# Questions on a Nanobody Facing a Bacterial SH3 Domain

## The starting design and how it sits

The target is a bacterial SH3 domain from Tepidiphilus, possibly one domain of a longer protein. The binder is a nanobody, a single antibody domain that meets its target mainly through three loops, CDR1 to CDR3. Residues are numbered sequentially along each chain, not by an antibody scheme.

Target sequence: MKRRGGGLLGTGPSRAFAWLAAALIFVAPVPTHAEGATYRHVTALTPAYLAPGEPVPVFSLLPGTPVEWIQNRGEWAQIRDAEGGLYWVPAANLDDLRTVIVIVDRAEIRSAPDPAAAIVCEVERNVVLALLGTSDGWAEVAAGPLRGFIPRSAVWGL

Starting nanobody sequence: QVQLQESGGGLVQAGGSLRLSCAASRSISDVLFMNWYRQPPGMQRELVATINSRDETYYADSVKGRFTISRDRARNTVYLQMNSLKPEDTGVYYCNAIYLRGSGYRGDNYWGQGTQVTVSS

This is the structural model for those sequences.
């Protein structure tokens, strides 16, 4: 599970926010939740910006990378990446087909959603997998021509 | 740090050809993507052509069949061959290199200073 960020307007790069320094200003204490996160993936090499209309991206997302969709603003979409950062990308680069990314050093893809099932293959951190479905504690995924089940805790993007 | 220097721009008649070069100060053997962008007058910078680490190429629809991206790893140089040029191809052409940032899904962008291409009718 989870979460968060700060939106930016079309000025130059804002520091990650206005929530700075003063203990009393806007430090709110308590969140918790939601399963309603909306995930997309980037269809092509995608520049990521701190604010819409910035002239220079802070980095690019590689094709296939899963992101959490937060909101659209015109031709821009605000997204959260797997490390929890908030960025703006061209909305046209997002697609509803789902991917997940491996967040552990090594994970096993198995023939059934069962820790005793045969291992189909192993995948390393940052491998992107197509998401075919979910079940209790498992994600059904594709790694190229191979299909199988990976523990949900081993991936980000669902 | 990576420095990119474009050359080969200039004034050319419609229907003509130009070859742009982009010399890199760092080896391009490990680059994830080398790109050519262009910025037409009064417009945003747009992607024109891409070559990835496996020499697979991708082109904007407006230039397919007319432009060819290639590279020479020994010279650390990327080229854009532009044929059948049109006035609409006028703009500043930028070289762009993407190297992997340690997370494995982010790439660091490096940009050249640009070279002007002007296509007269």
């Amino acid at each position: 599970m989870k979460r968060r960020g700060g939106g930016l307007l079309g000025t130059g790069p804002s520091r990650a926010f206005a929530w700075l320094a003063a203990a009393l200003i806007f430090v709110a204490p308590v969140p918790t939740h939601a399963e309603g996160a909306t995930y997309r993936h980037v269809t092509a090499l995608t520049p990521a910006y701190l604010a819409p209309g910035e002239p220079v991206p802070v980095f690019s997302l590689l094709p296939g990378t899963p992101v959490e969709w937060i909101q659209n603003r015109g031709e821009w979409a605000q997204i959260r990446d797997a490390e929890g950062g908030l960025y703006w990308v061209p909305a046209a680069n997002l697609d509803d087909l789902r991917t997940v990314i491996v967040i552990v050093d090594r994970a096993e893809i198995r023939s059934a959603p069962d820790p005793a099932a045969a291992i189909v293959c192993e995948v390393e951190r940052n491998v992107v997998l197509a998401l075919l479905g979910t079940s209790d504690g498992w994600a059904e995924v594709a790694a190229g021509p191979l299909r199988g089940f990976i523990p949900r805790s081993a991936v980000w993007g669902l | 740090q990576v420095q990119l220097q474009e050359s080969g721009g200039g004034l050319v008649q419609a229907g003509g050809s130009l070859r742009l070069s982009c010399a890199a100060s760092r080896s391009i053997s490990d680059v994830l993507f080398m790109n050519w962008y262009r910025q037409p007058p009064g417009m945003q910078r747009e992607l024109v052509a891409t070559i990835n680490s496996r020499d697979e190429t991708y082109y904007a629809d407006s230039v397919k069949g007319r432009f060819t991206i290639s590279r020479d790893r020994a010279r650390n140089t990327v080229y854009l061959q532009m044929n059948s040029l049109k006035p609409e191809d006028t703009g500043v052409y930028y070289c762009n290199a993407i190297y992997l940032r340690g997370s494995g899904y982010r790439g660091d962008n490096y940009w050249g200073q640009g070279t002007q291409v002007t296509v007269s009718s």

Every structure and every verdict here is computed by a prediction model; nothing is measured in a laboratory.

In the starting model, CDR3 does most of the work. The binder's Tyr105 and Gly107 form backbone-to-backbone hydrogen bonds with the target's Leu62 and Ser60. The Tyr105 side chain also lies among the target's Leu61, Thr65, Asp81, Ala82, Glu83 and Ile101, while Arg106 makes salt bridges with the target's Asp81 and Glu83. Asn109 hydrogen-bonds to Ser60, and Ile98 rests on Leu45. From CDR1, Leu32 meets the target's Leu62, and Phe33 meets Leu45 and Pro63. This design is the first baseline. A mutant replaces it only if it is predicted to bind better.

## L100A

Leu100 sits in the binder's CDR3 and only grazes the target's Leu62. Should I expect L100A, which trims this side chain to a single methyl group, to boost binding?

No, expect no real change: the mutant is predicted to perform about as well as the baseline, which stays as it is. Ala100 has no lasting contact with the target. The likely reason is that Leu100 contributes little here, so little is lost with it.

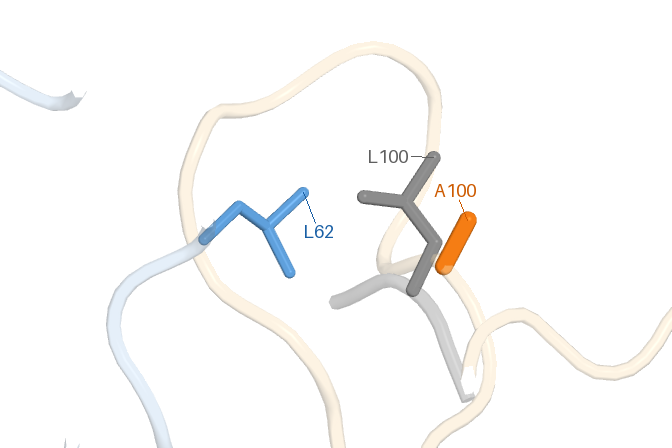
Close-up of L100A with the target's Leu62; the old side chain is gray, the new one orange and the target's residues blue. Each close-up shows one of several predicted models, with close polar atoms joined by dashes; some don't hold up in repeat predictions, and the text doesn't count them.

## F33M/R106Y/N109T

Phe33 touches the target's Leu45 and Pro63. Arg106 lies on Phe59, bridges Asp81 and Glu83, and hydrogen-bonds to Tyr87. Asn109 hydrogen-bonds to Ser60. Is it correct to say that the F33M/R106Y/N109T mutant outperforms the baseline in binding the target?

Incorrect; it is predicted to underperform, and the baseline stays. The model gives no reliable placement for the mutant, so its new contacts cannot be read. Three substitutions arrive together, and nothing here shows which of them does the harm.

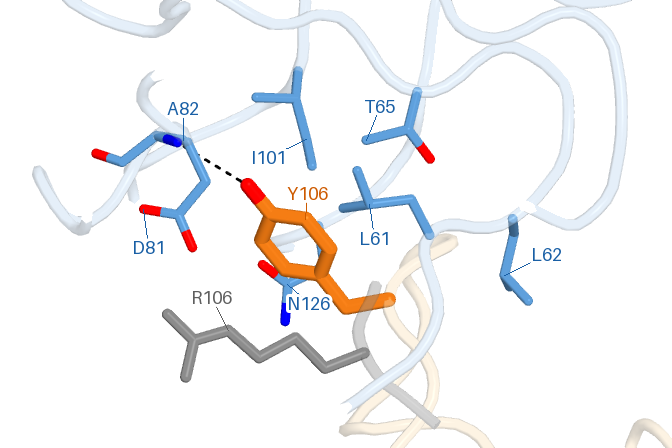
Close-up of the R106Y substitution, with the target's Leu61, Leu62, Thr65, Asp81, Ala82, Ile101 and Asn126.

## Y105T/R106Y/G107K

These are three neighbors in CDR3. Tyr105 has the broadest set of contacts in the interface, Arg106 reaches the target's acidic residues, and Gly107 pairs with Ser60 through its backbone. Is this nanobody a worse binder after Y105T/R106Y/G107K than the baseline is?

Yes, it is predicted to bind worse, so the baseline is kept. Again no dependable pose emerges. Lysine puts a long, charged side chain where glycine has none, which may be a strain, but the trial does not separate that from the other two substitutions.

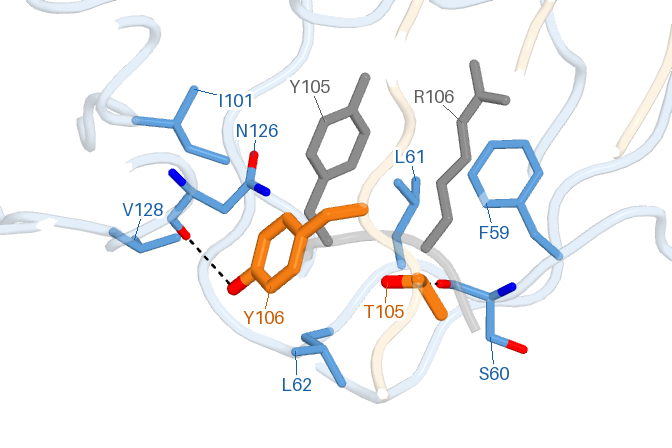
Close-up of Y105T and R106Y, with the target's Phe59, Ser60, Leu61, Leu62, Ile101, Asn126 and Val128.

## F33E

Phe33, in CDR1, rests on two greasy target residues, Leu45 and Pro63. Should I expect F33E, which swaps an aromatic ring for a negative charge, to boost binding?

Yes, a large boost is predicted, and Glu33 is carried forward into the new baseline. Glu33 still lies against the target's Leu45 but no longer meets Pro63. Elsewhere, the binder's Leu32 gains Leu45, Ile98 gains Ser60, and Leu100 now sits firmly on Leu62. These small gains may contribute, but the contacts do not really explain why an acid does so well beside a leucine.

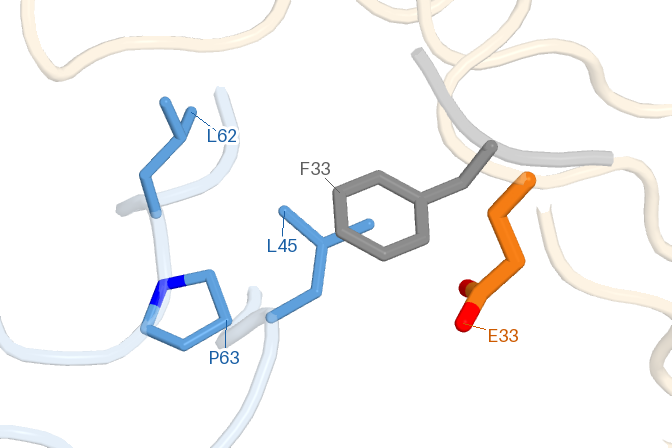
Close-up of F33E, with the target's Leu45, Leu62 and Pro63.

## I98K

In the new baseline, CDR3's Ile98 rests on the target's Leu45 and Ser60. Is it correct to say that the I98K mutant outperforms the baseline in binding the target?

Incorrect; it is predicted to underperform by a wide margin, and the baseline stays. The mutant has no trustworthy pose. A likely reason is that lysine brings a positive charge to a spot where a greasy side chain had been lying on a leucine.

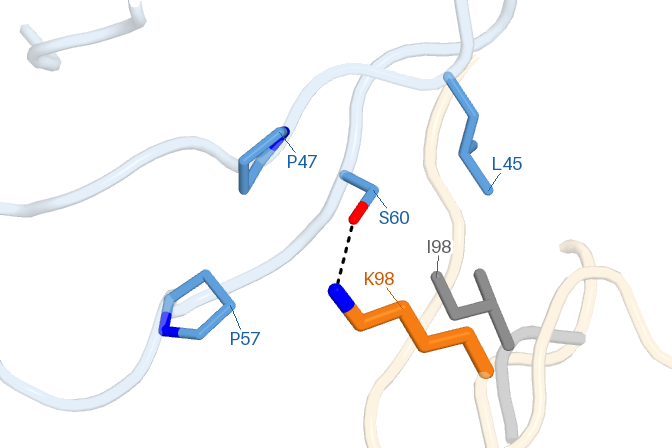
Close-up of I98K, with the target's Leu45, Pro47, Pro57 and Ser60.

## G107Y

Gly107 has no side chain; its contact is a backbone-to-backbone hydrogen bond with the target's Ser60. Is this nanobody a worse binder after G107Y than the baseline is?

Yes, it is predicted to bind far worse, and the baseline is unchanged. The model cannot place the mutant with confidence. The probable reason is size: a large ring has to find room where the backbone lies close to the target.

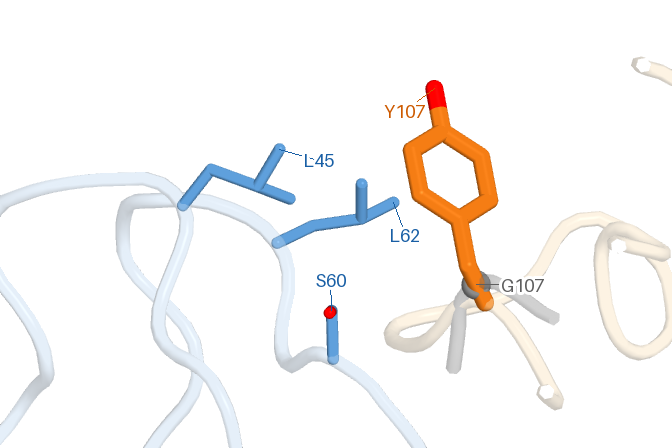
Close-up of G107Y, with the target's Leu45, Ser60 and Leu62.

## E33M

The baseline's Glu33 touches only the target's Leu45. Should I expect E33M, which replaces the acid with a greasy, flexible side chain, to boost binding?

No, expect a steep decline, according to the model; Glu33 stays. No reliable pose is available for Met33. On simple greasy-meets-greasy logic, methionine should suit leucine, so the visible contact does not explain the result. It does agree with F33E in suggesting that the acid itself matters here.

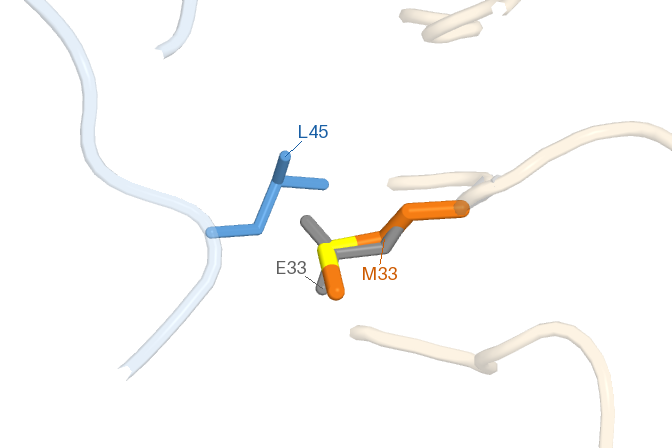
Close-up of E33M, the mutant laid onto the baseline's pose, with the target's Leu45.

## Y105N

Tyr105 touches six target residues with its side chain, hydrogen-bonds to Asp81 and to the backbone of Glu83, and pairs with Leu62 through its backbone. Is it correct to say that the Y105N mutant outperforms the baseline in binding the target?

Incorrect; predicted performance is on par, and the baseline stays. Asn105 keeps only Ile101 and gains Asn126. The binder's Leu32 also loses Leu62, and Arg106 loses its hydrogen bond to Tyr87. So many lost contacts with so little predicted cost is a puzzle that the model's contacts leave open.

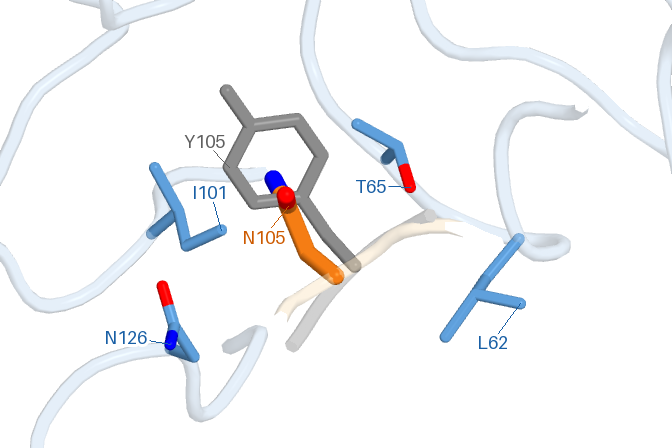
Close-up of Y105N, the old binder laid onto the new pose, with the target's Leu62, Thr65, Ile101 and Asn126.

## I98S/L100V/R106F

All three positions are in CDR3. Ile98 rests on the target's Leu45 and Ser60, Leu100 on Leu62, and Arg106 on Phe59, with its salt bridges to Asp81 and Glu83. Is this nanobody a worse binder after I98S/L100V/R106F than the baseline is?

Yes, it is predicted to bind far worse, and the baseline is kept. No pose can be relied on. Serine is smaller and more polar than isoleucine, which may hurt beside Leu45, but the trial cannot separate that from the other changes.

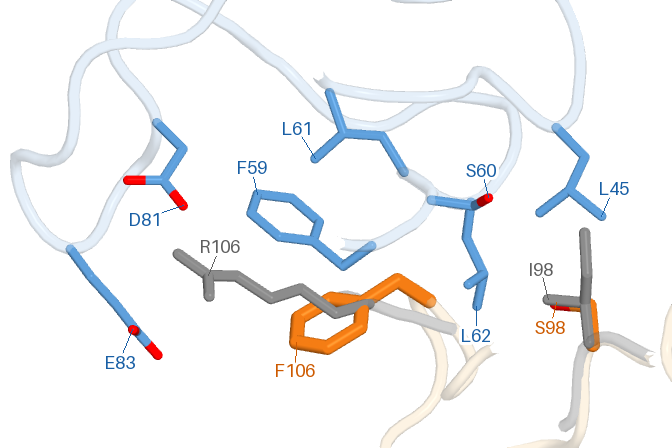
Close-up of R106F and I98S, the mutant laid onto the baseline's pose, with the target's Leu45, Phe59, Ser60, Leu61, Leu62, Asp81 and Glu83.

## R106N

Arg106 lies on the target's Phe59, bridges Asp81 and Glu83, and hydrogen-bonds to Tyr87. Should I expect R106N, a shorter and uncharged replacement, to boost binding?

No, expect a large decline in predicted binding; the baseline stays. Asn106 keeps only Phe59, and the binder's Tyr105 loses its hydrogen bond to the backbone of Glu83. The short side chain may simply reach too little. Whether the lost charge matters cannot be settled from this mutant alone.

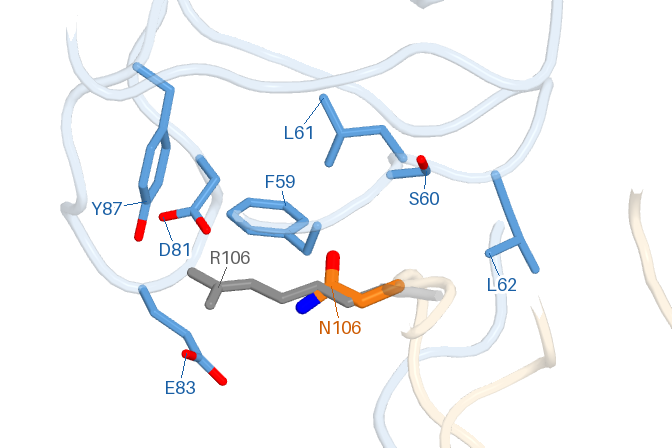
Close-up of R106N, with the target's Phe59, Ser60, Leu61, Leu62, Asp81, Glu83 and Tyr87.

## R106Y

The same arginine, with the same contacts, now gives way to an aromatic residue. Is it correct to say that the R106Y mutant outperforms the baseline in binding the target?

Incorrect; predicted performance is on par, so Arg106 remains. Tyr106 lies on the target's Phe59, Leu61 and Glu83 and hydrogen-bonds to Asp81 and Glu83. Meanwhile the neighboring Tyr105 loses its contacts with Leu61 and Asp81. A plausible reading is that tyrosine, both aromatic and polar, makes up for what the arginine gave.

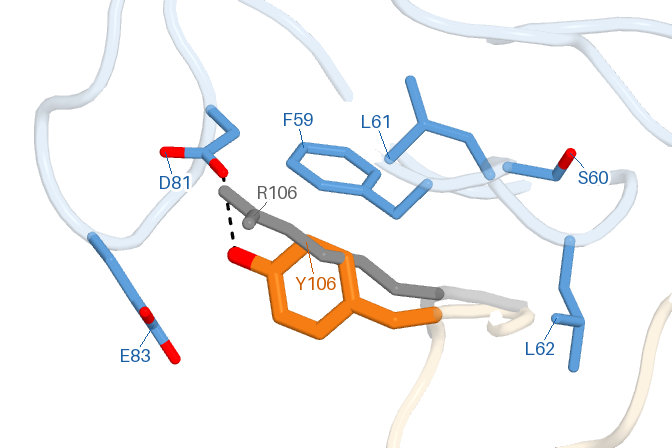
Close-up of R106Y, the old binder laid onto the new pose, with the target's Phe59, Ser60, Leu61, Leu62, Asp81 and Glu83.

## R106Q

Here Arg106 is replaced by an uncharged side chain one carbon longer than asparagine. Is this nanobody a worse binder after R106Q than the baseline is?

No, it is predicted to bind about the same, and the baseline stays. Gln106 keeps only the contact with the target's Phe59, so the salt bridges seem dispensable in the model. Asn106 kept that same contact yet fared far worse. The extra length may help, but the listed contacts do not show how.

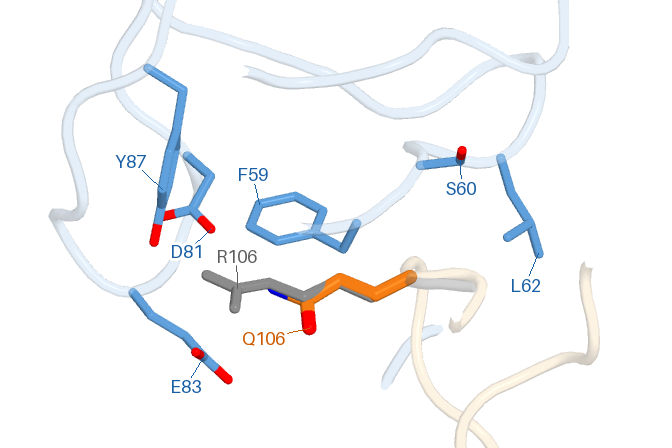
Close-up of R106Q, with the target's Phe59, Ser60, Leu62, Asp81, Glu83 and Tyr87.

## L32F/Y105H/R106I

Leu32, in CDR1, touches the target's Leu45 and Leu62. Tyr105 and Arg106 hold their broad contacts in CDR3. Should I expect L32F/Y105H/R106I to boost binding?

No, expect a large decline in predicted binding, with the baseline unchanged. The mutant lacks a dependable pose. All three positions touch the target, and no single substitution can be blamed.

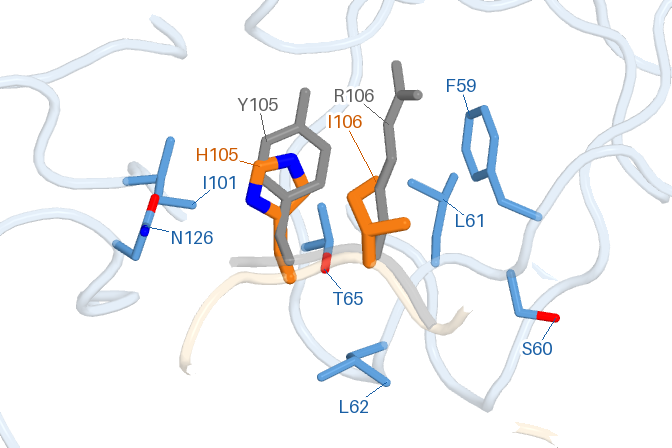
Close-up of Y105H and R106I, with the target's Phe59, Ser60, Leu61, Leu62, Thr65, Ile101 and Asn126.

## I98L

Ile98 rests on the target's Leu45 and Ser60. Leucine has the same atoms, branched differently. Is it correct to say that the I98L mutant outperforms the baseline in binding the target?

Correct; it is predicted to outperform it, and Leu98 joins Glu33 in the new baseline. Leu98 touches the same two target residues, but the nanobody shifts. Its framework residues Tyr37 and Arg45 now meet the target's Val56, and Gln44 meets Pro55, while Arg106 loses Tyr87 and Asn109 loses Ser60. The added framework contacts may account for the gain.

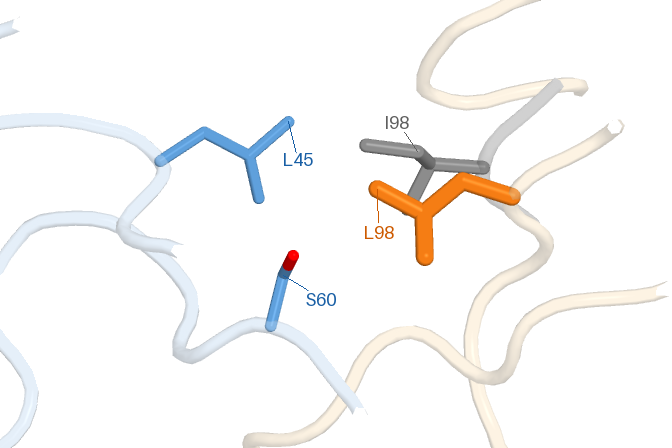
Close-up of I98L, with the target's Leu45 and Ser60.

## R54D/R101D/N109Y

In the shifted pose, CDR2's Arg54 has no lasting contact, CDR3's Arg101 only brushes the target's Glu83, and Asn109 hydrogen-bonds to the backbone of Pro57. Is this nanobody a worse binder after R54D/R101D/N109Y than the baseline is?

No, it is predicted to bind better, and all three substitutions are carried forward. Tyr109 lies across the target's Pro57, Val58, Phe59 and Ser60 and hydrogen-bonds to Ser60. Neither aspartate makes a lasting contact. Tyr109's broad aromatic surface is a plausible source of the gain, but no mutant tests it alone.

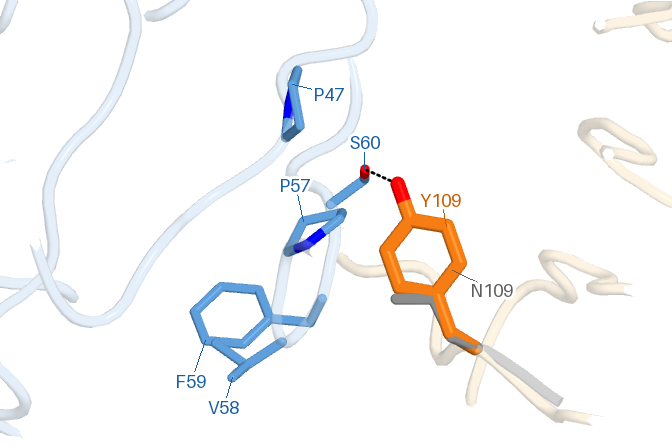
Close-up of N109Y, with the target's Pro47, Pro57, Val58, Phe59 and Ser60.

## E33Y/Y105S/Y109H

Glu33 now just skims the target's Leu45. Tyr105 sits among Leu61, Thr65, Ile101 and Asn126, with backbone hydrogen bonds to Leu62 and Thr65. Tyr109 covers Pro57 through Ser60. Should I expect E33Y/Y105S/Y109H to boost binding?

No, expect a large decline in predicted binding; the baseline stands. The mutant has no pose worth reading. Two tyrosines with wide contacts are lost along with the acid at position 33, and their shares cannot be divided.

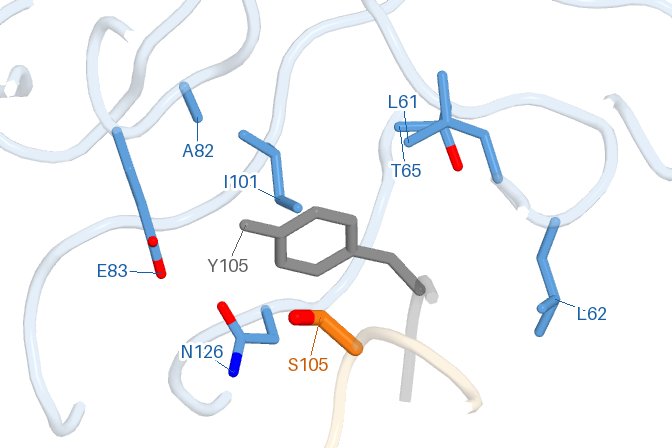
Close-up of Y105S, the mutant laid onto the baseline's pose, with the target's Leu61, Leu62, Thr65, Ala82, Glu83, Ile101 and Asn126.

## The final design

The best design overall carries F33E, R54D, I98L, R101D and N109Y, and it is predicted to bind far better than the starting nanobody.

Final nanobody sequence: QVQLQESGGGLVQAGGSLRLSCAASRSISDVLEMNWYRQPPGMQRELVATINSDDETYYADSVKGRFTISRDRARNTVYLQMNSLKPEDTGVYYCNALYLDGSGYRGDYYWGQGTQVTVSS

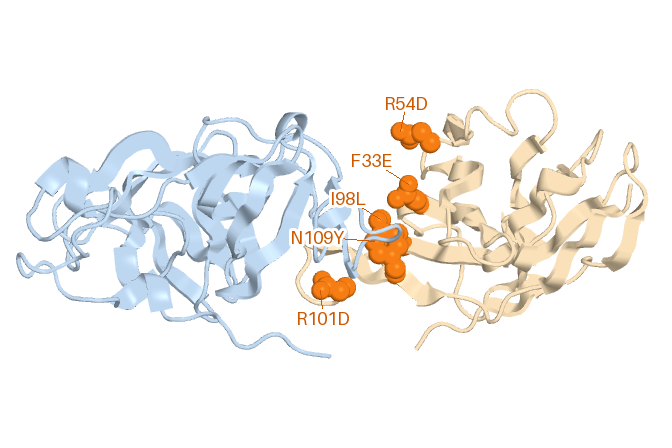
The whole final complex, with the target pale blue, the binder pale orange, and the side chains that differ from the start shown as orange spheres.

## What this target wants from a binder

The predictions favor a CDR3 that lies along the target's Ser60 to Leu62 and holds it by backbone hydrogen bonds. At binder position 107, keep glycine: tyrosine there is predicted to be very costly, and lysine appears only in a losing combination. At position 98, choose a greasy side chain for the target's Leu45. Leucine does better than isoleucine, lysine does far worse, and serine appears only in a losing trio.

Position 33 favors glutamate over phenylalanine and methionine, though the contacts do not say why. Position 109 probably suits tyrosine, which can cover the target's Pro57 to Ser60, but its gain came alongside two other substitutions.

Position 106 is tolerant but not indifferent: arginine, glutamine and tyrosine come out level, while asparagine is to be avoided. At position 105, tyrosine makes many contacts, yet asparagine matches it; threonine, histidine and serine were tried only in losing combinations. Position 100 tolerated alanine in the starting design.

The broader lesson is that counting contacts is not enough: some mutants shed many at no predicted cost, while others fail for reasons the contacts do not show.